Q: The target is an NAD-dependent epimerase/dehydratase domain-containing protein from Catenovulum, possibly just one domain of it.

Target sequence: MYSEQPTEHQTIFNVYTAMSCINALEENGITPESGDILVTGASGCVGRHAVHLLAELGYTVVAATEQINDITCLLALGAKKIVDNRMLDEPKNLLVKSRWSGVVDTISSRIFVGVCADTQL

Starting minibinder, 89 residues: QNAFDRLAREAEGGLRESLAEFFAAKDRLVRLAARENRKKAKKKGLKRRPVVVTIREEPVPDSDDPNVVLVTMTINGFTVTRPLRLAPN

The two are predicted to dock like this:
Amino acid sequence: MYSEQPTEHQTIFNVYTAMSCINALEENGITPESGDILVTGASGCVGRHAVHLLAELGYTVVAATEQINDITCLLALGAKKIVDNRMLDEPKNLLVKSRWSGVVDTISSRIFVGVCADTQL
Amino acid sequence: QNAFDRLAREAEGGLRESLAEFFAAKDRLVRLAARENRKKAKKKGLKRRPVVVTIREEPVPDSDDPNVVLVTMTINGFTVTRPLRLAPN
């Protein structure tokens, strides 16, 4: 369901940004066989493109969102699993202990520190 | 890659220029992060660290141009920030 239409320029920006994140993962050695990729802010414009592009490339994608109404859309874009983005800030949350090979964090004001806690401080 | 190059060529002037500058800075950042990741792999047992890419968008401080945002990309602690034009006007 589309509630609004992005402009051509906004679409180009979102796609370029998502592609840049994926390129950064791949230049740092991440492949579809490396493990799950977590995308935070997955309901945002950049995030949705990142989920779709990663899935098209054969990655297993876990999408984190605060918008429960977006679950069907994110699954249709190719996400394997949807998680609540707010639960990722809790260190004792077993989902945070999931082993990500890479993370694409598109939340403009939130740091995904809990995901990297197993690498110490 | 060809789709990426086509989008760059078809982007209008201000957006194309901003994207070119962002990609140049991004390429340097990616190389630095990859070098650090290789050093940690050499130390055995550190290969398990995920690669974390963060994108943040925020308004340009003191700017009256609503079509430009600051974009920050961070790769495992290496950061680049560049303005990006979202629209030709």

Where do they meet?

A: The site combines the target helix running from about His9 to Asn28 with the target strand around Val103 and Asp105. The binder brings two helices and three strands, its first strand pairing with the target's. Every structure, gain and loss described here is computed rather than measured.

Q: Each trial alters the best binder so far, the reference. What do A33H and M73H do?

A: Predicted affinity is far lower. Binder Met73, on strand 2, rests against target Ser20 and Cys21, while Ala33 on helix 2 grazes target Asn28. Polar rings may fit poorly there, but the variant cannot be placed reliably.

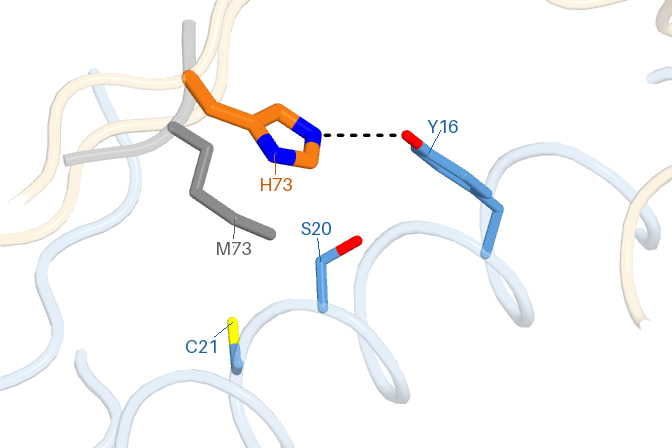
M73H beside target Tyr16, Ser20 and Cys21, with the old side chain gray, the new one orange and target residues blue. These views use one predicted model apiece and draw its polar contacts as dashes; the discussion ignores those that don't recur across predictions.

Q: And L15D with L84D?

A: The modelled interaction gets weaker. These leucines, on helix 2 and strand 3, cover target His9 and Phe13 respectively. The new contacts are uncertain, though burying charge against those rings is probably costly.

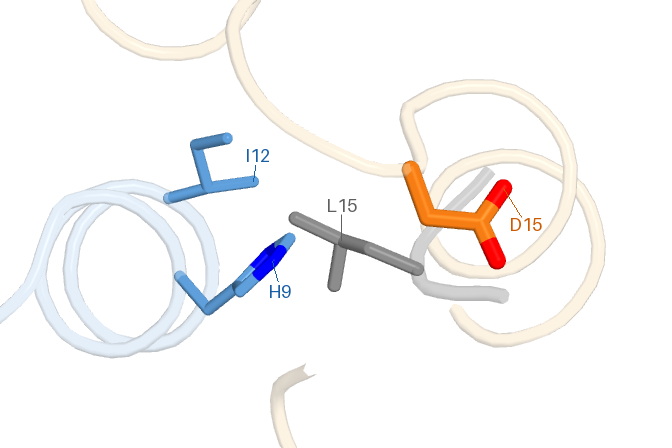
L15D near target His9 and Ile12.

Q: What about L19N, L84N and L86G?

A: They underperform in silico, with no dependable pose. Binder Leu84 and Leu86 both meet target Phe13, and Leu19 brushes target Ile12. Asparagine and glycine likely strip away that nonpolar cover.

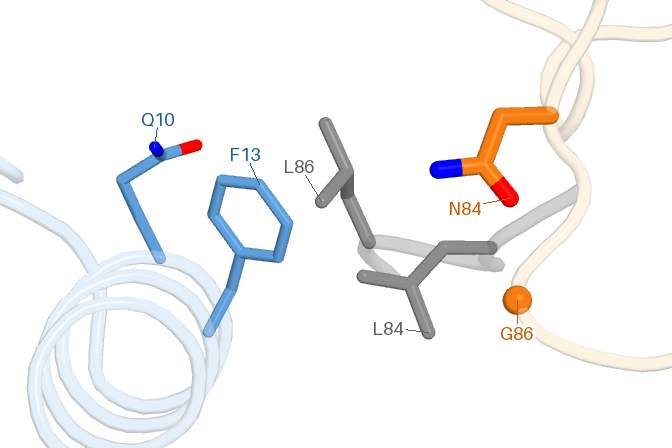
L86G and L84N overlaid on the earlier pose, near target Gln10 and Phe13.

Q: E12Y, N37F and R49K?

A: This variant is predicted to bind far worse. Binder loop residues Glu12 and Arg49 have no lasting contacts, and Asn37 only skims target Asn28, so the contacts don't explain it.

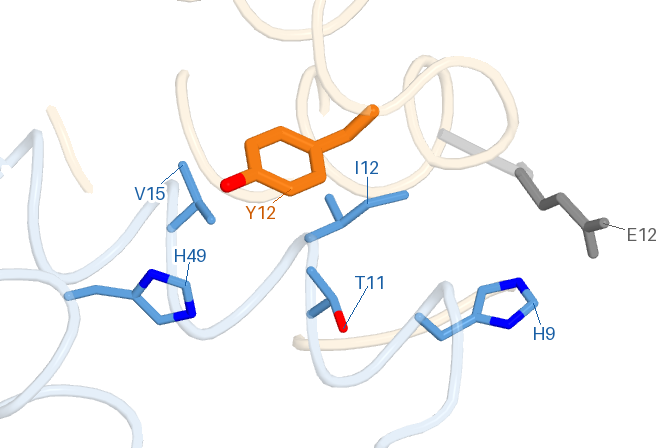
E12Y overlaid on the earlier pose, near target His9, Ile12 and Val15.

Q: How do A3R and F23Q fare?

A: Predicted affinity is higher, making this the reference. On helix 1, Arg3 reaches target Met19, where alanine had no regular partner. On helix 2, Gln23 gives up phenylalanine's contact with target Ser20 but stays against target Tyr16, adding a hydrogen bond. Binder Phe4 also gains target Ser20 and Asn23, and binder Leu7 gains target Met19. Either substitution could be responsible.

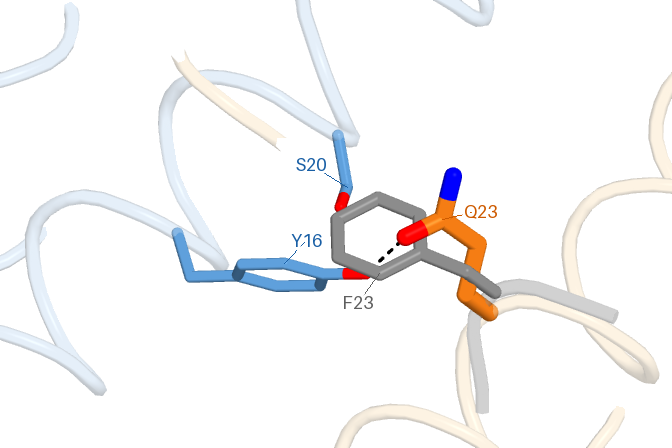
F23Q beside target Tyr16 and Ser20.

Q: Q1T with E10P?

A: The pair is far inferior by the score, and its placement is unclear. Binder Gln1 and Glu10 hardly reach the target, but proline lacks a backbone NH and may disrupt the end of helix 1.

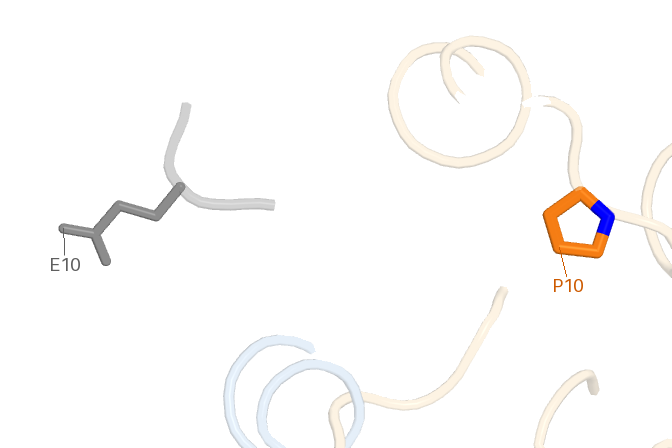
E10P overlaid on the earlier pose.

Q: What of L15Y and V53M?

A: The modelled interaction gets much weaker. Binder Val53, on strand 1, nestles among target Cys21, Ala24 and Leu25 while its backbone pairs with target Val103 and Asp105. Binder Leu15 touches target His9 and Ile12. Larger side chains may crowd either spot, though no reliable pose shows this.

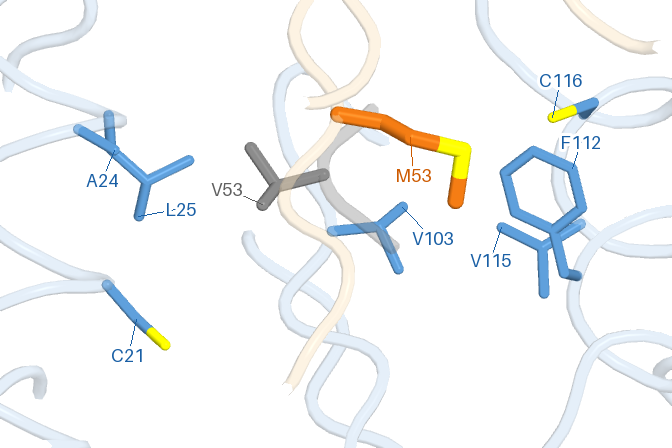
V53M among target Cys21, Ala24, Leu25 and Val103.

Q: A8L and N37S?

A: They outperform the reference in silico and are kept. On helix 1, Leu8 adds a contact with target Tyr16 that alanine lacks, while Ser37, like asparagine, only grazes target Asn28. The added nonpolar contact is a plausible cause, but is not tested alone.

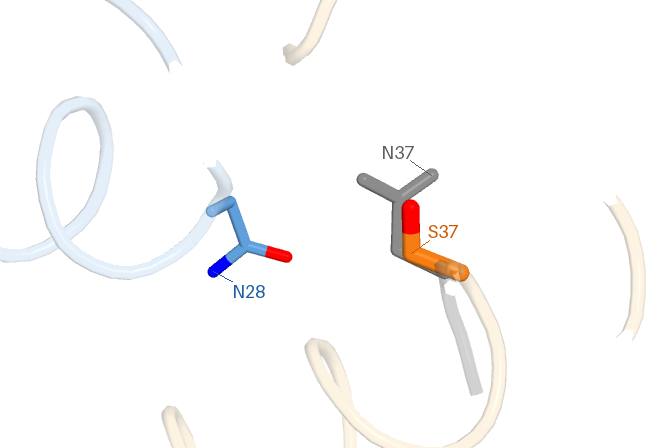
N37S beside target Asn28.

Q: What happens with E12A and L86R?

A: Predicted affinity drops sharply, and the pose becomes uncertain. Binder Glu12 merely brushes target His9, whereas Leu86 lies against target Phe13, where a charged replacement may be unwelcome.

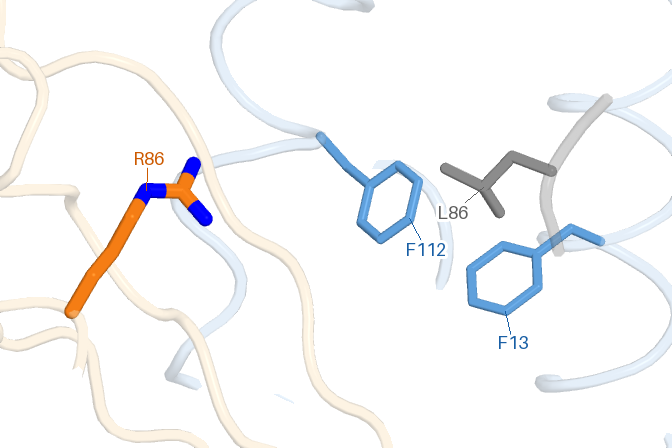
L86R overlaid on the earlier pose, near target Phe13 and Phe112.

Q: And I75W with L86P?

A: These are predicted to bind much worse, with no trustworthy placement. Tryptophan may be too bulky where Ile75, on strand 2, meets target Ala24 and Asn28, and proline may distort the loop covering target Phe13.

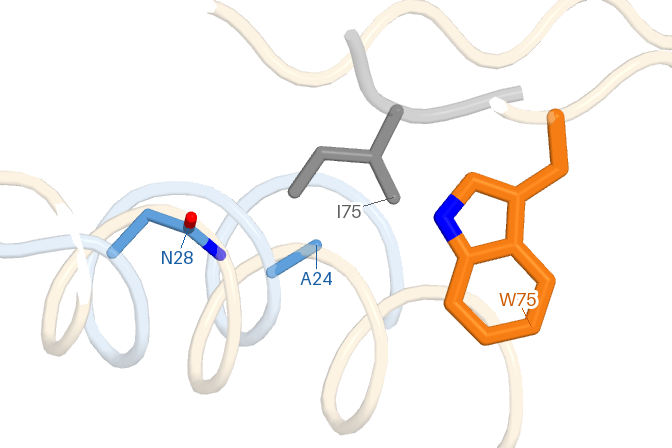
I75W overlaid on the earlier pose, near target Ala24 and Asn28.

Q: E12Q and T54F?

A: They underperform badly in silico. Binder Glu12 is peripheral, but Thr54 on strand 1 hydrogen-bonds to target Asp105. Phenylalanine's nonpolar ring probably suits that acid poorly, although the new geometry is unresolved.

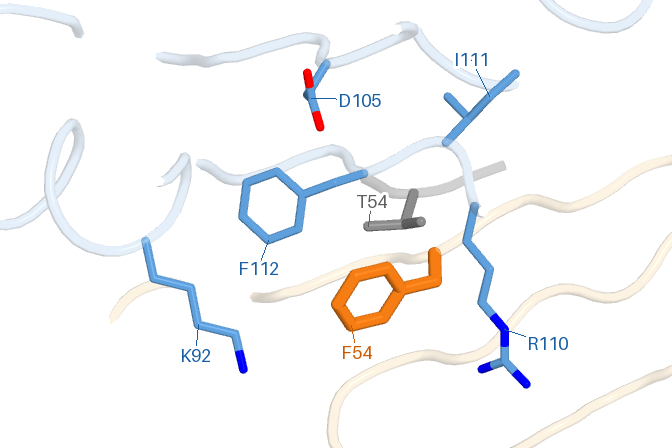
T54F near target Lys92, Asp105 and Arg110.

Q: How about E10A, A11I and V53I?

A: The result is far inferior by the score and cannot be positioned with confidence. Binder Glu10 and Ala11 only skim target Ile12. Even one extra carbon may overfill the space around binder Val53, but the other substitutions could matter too.

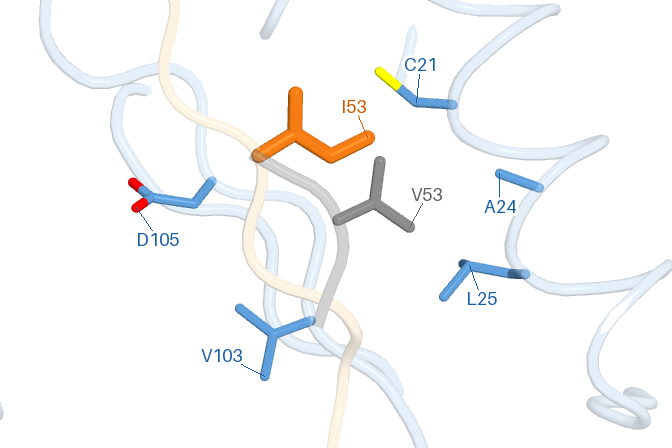
V53I overlaid on the earlier pose, among target Cys21, Ala24 and Leu25.

Q: Q23F with K26N?

A: The modelled interaction gets weaker. On helix 2, Phe23 still touches target Tyr16 but loses the hydrogen bond. The shorter Asn26 loses lysine's hydrogen bond to target Asn23 and scarcely reaches target Ser20. Binder Arg3 also loses a salt bridge to target Glu56, and a new bond from binder Arg49 to the backbone of target Ser34 apparently cannot compensate.

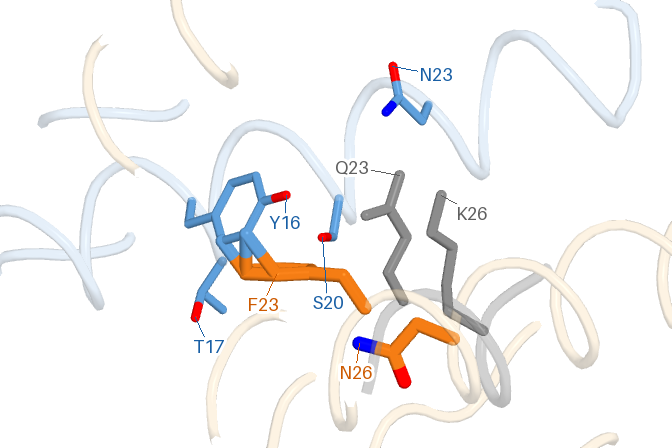
Q23F and K26N beside target Tyr16, Ser20 and Asn23.

Q: A33I and E58I?

A: Predicted affinity is much lower. Binder Ala33 grazes target Asn28, and binder Glu58 has no consistent partner. With no clear pose, the contacts leave this unexplained.

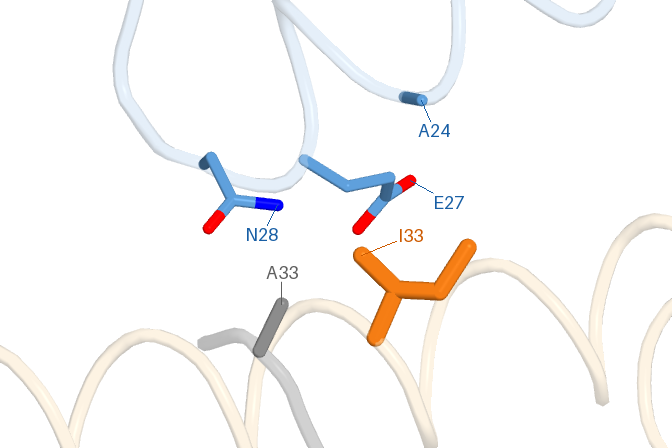
A33I overlaid on the earlier pose, near target Ala24, Glu27 and Asn28.

Q: What do R3Y and E12L do?

A: They are predicted to bind far worse. Binder Arg3 lies along target Met19 and pairs with target Glu56, a salt bridge tyrosine cannot make. The loop substitution may contribute too, and neither new side chain can be placed reliably.

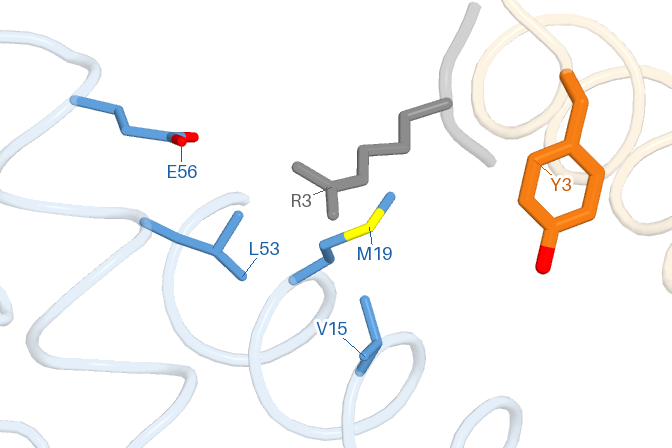
R3Y overlaid on the earlier pose, near target Met19 and Glu56.

Q: E12S and E57I?

A: This pair is superior by the score and becomes the reference. Binder Ser12, like glutamate, just brushes target His9. On strand 1, Glu57 touches target Phe13 and hydrogen-bonds to target Ser109. Its replacement contacts target Phe13 and Phe112, with backbone hydrogen bonds to target Ile107 and Ser109. Isoleucine plausibly suits those aromatic neighbours better than a charge does.

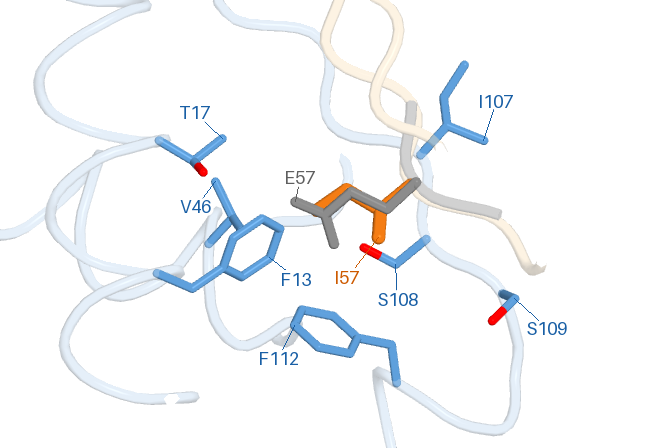
E57I among target Phe13, Ile107, Ser109 and Phe112.

Q: And L7I with K26E?

A: They underperform in silico. Binder Ile7 keeps target Val15 and Tyr16 but trades target Met19 for Ile12. Binder Glu26 hydrogen-bonds to target Ser20 instead of Asn23. Binder Gln23 also loses target Tyr16, and binder Thr54 its hydrogen bond to target Asp105, suggesting the disturbance spreads.

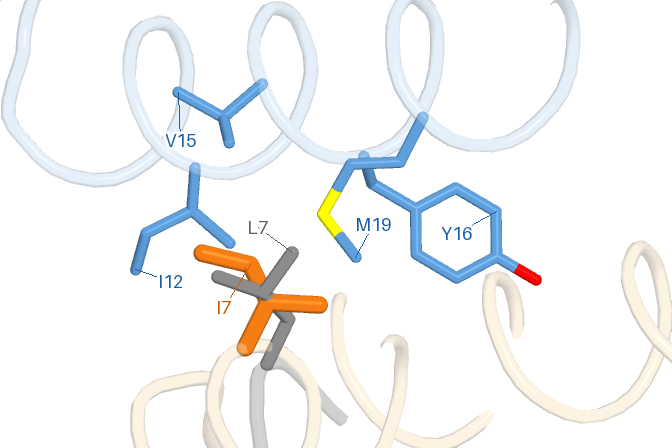
L7I beside target Ile12, Val15, Tyr16 and Met19.

Q: P50L, M73L and T79S?

A: The modelled interaction gets stronger, and all three carry forward. In the loop before strand 1, Pro50 touches target Lys97, whereas Leu50 lies against target Trp100, Ser101 and Gly102. Binder Leu73 keeps only a light touch on target Cys21, and position 79 stays out of contact. The new loop packing may drive the gain, though it is not isolated.

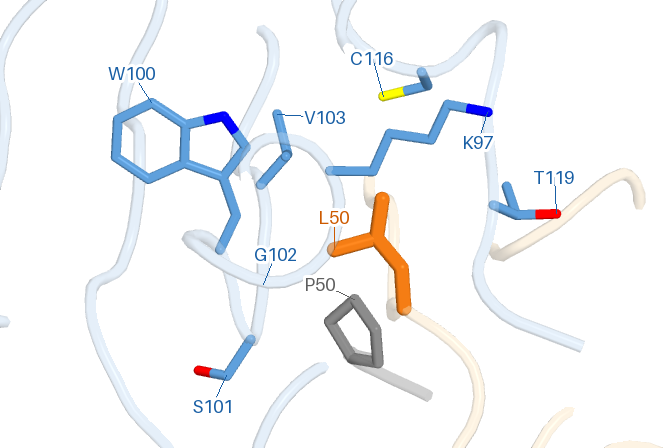
P50L near target Lys97, Trp100, Ser101 and Gly102.

Q: R49L with V53M?

A: Predicted affinity is far lower. Binder position 49 has no stable contact either way. Binder Met53 preserves the backbone pairing but exchanges target Leu25 for Val104, while binder Ile75 loses target Ala24. This again suggests too little room for anything larger than valine.

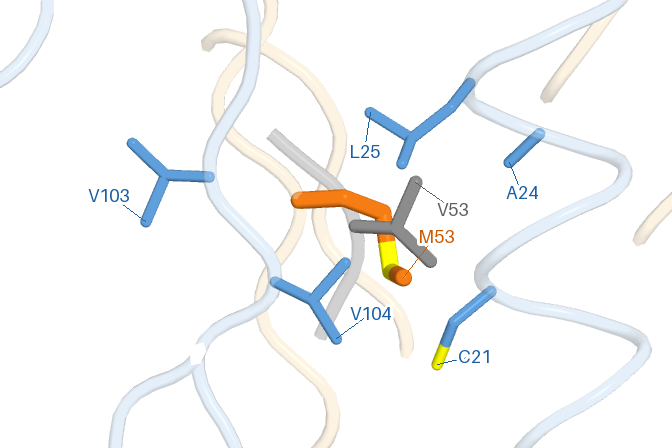
V53M among target Cys21, Ala24, Leu25 and Val104.

Q: Which design is best overall?

A: The one carrying A3R, A8L, E12S, F23Q, N37S, P50L, E57I, M73L and T79S. It is predicted to bind far better than the start, with a confidently modelled interface.

Its sequence: QNRFDRLLREASGGLRESLAEFQAAKDRLVRLAARESRKKAKKKGLKRRLVVVTIRIEPVPDSDDPNVVLVTLTINGFSVTRPLRLAPN

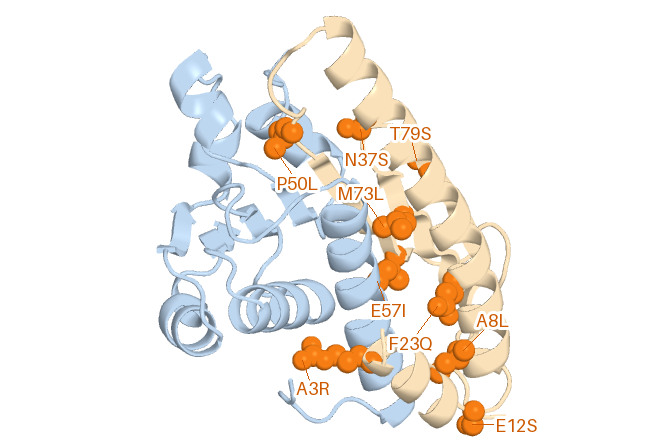
The final complex, target pale blue and binder pale orange, with side chains that differ from the start as orange spheres.

Q: What does this target want from a binder?

A: The predictions favor a strand whose Val51, Val53 and Ile55 pair with the backbone of target Ser101, Val103 and Asp105 while turning compact nonpolar side chains toward the target helix. Alongside, binder Leu50 meets target Trp100, and polar Thr54 meets target Asp105. Target Phe13 takes nonpolar cover from binder Ile57, Val71, Leu84 and Leu86. On the binder's helices, Phe4, Leu7 and Leu15 supply packing, Arg3 reaches target Met19, and Gln23 and Lys26 hydrogen-bond to target Tyr16 and Asn23.

They disfavor extra bulk at binder positions 53 and 75, an aromatic ring at 54, polar or charged residues at 84 and 86, and proline at 10 or 86. Because every trial combines substitutions, each of these preferences remains an inference.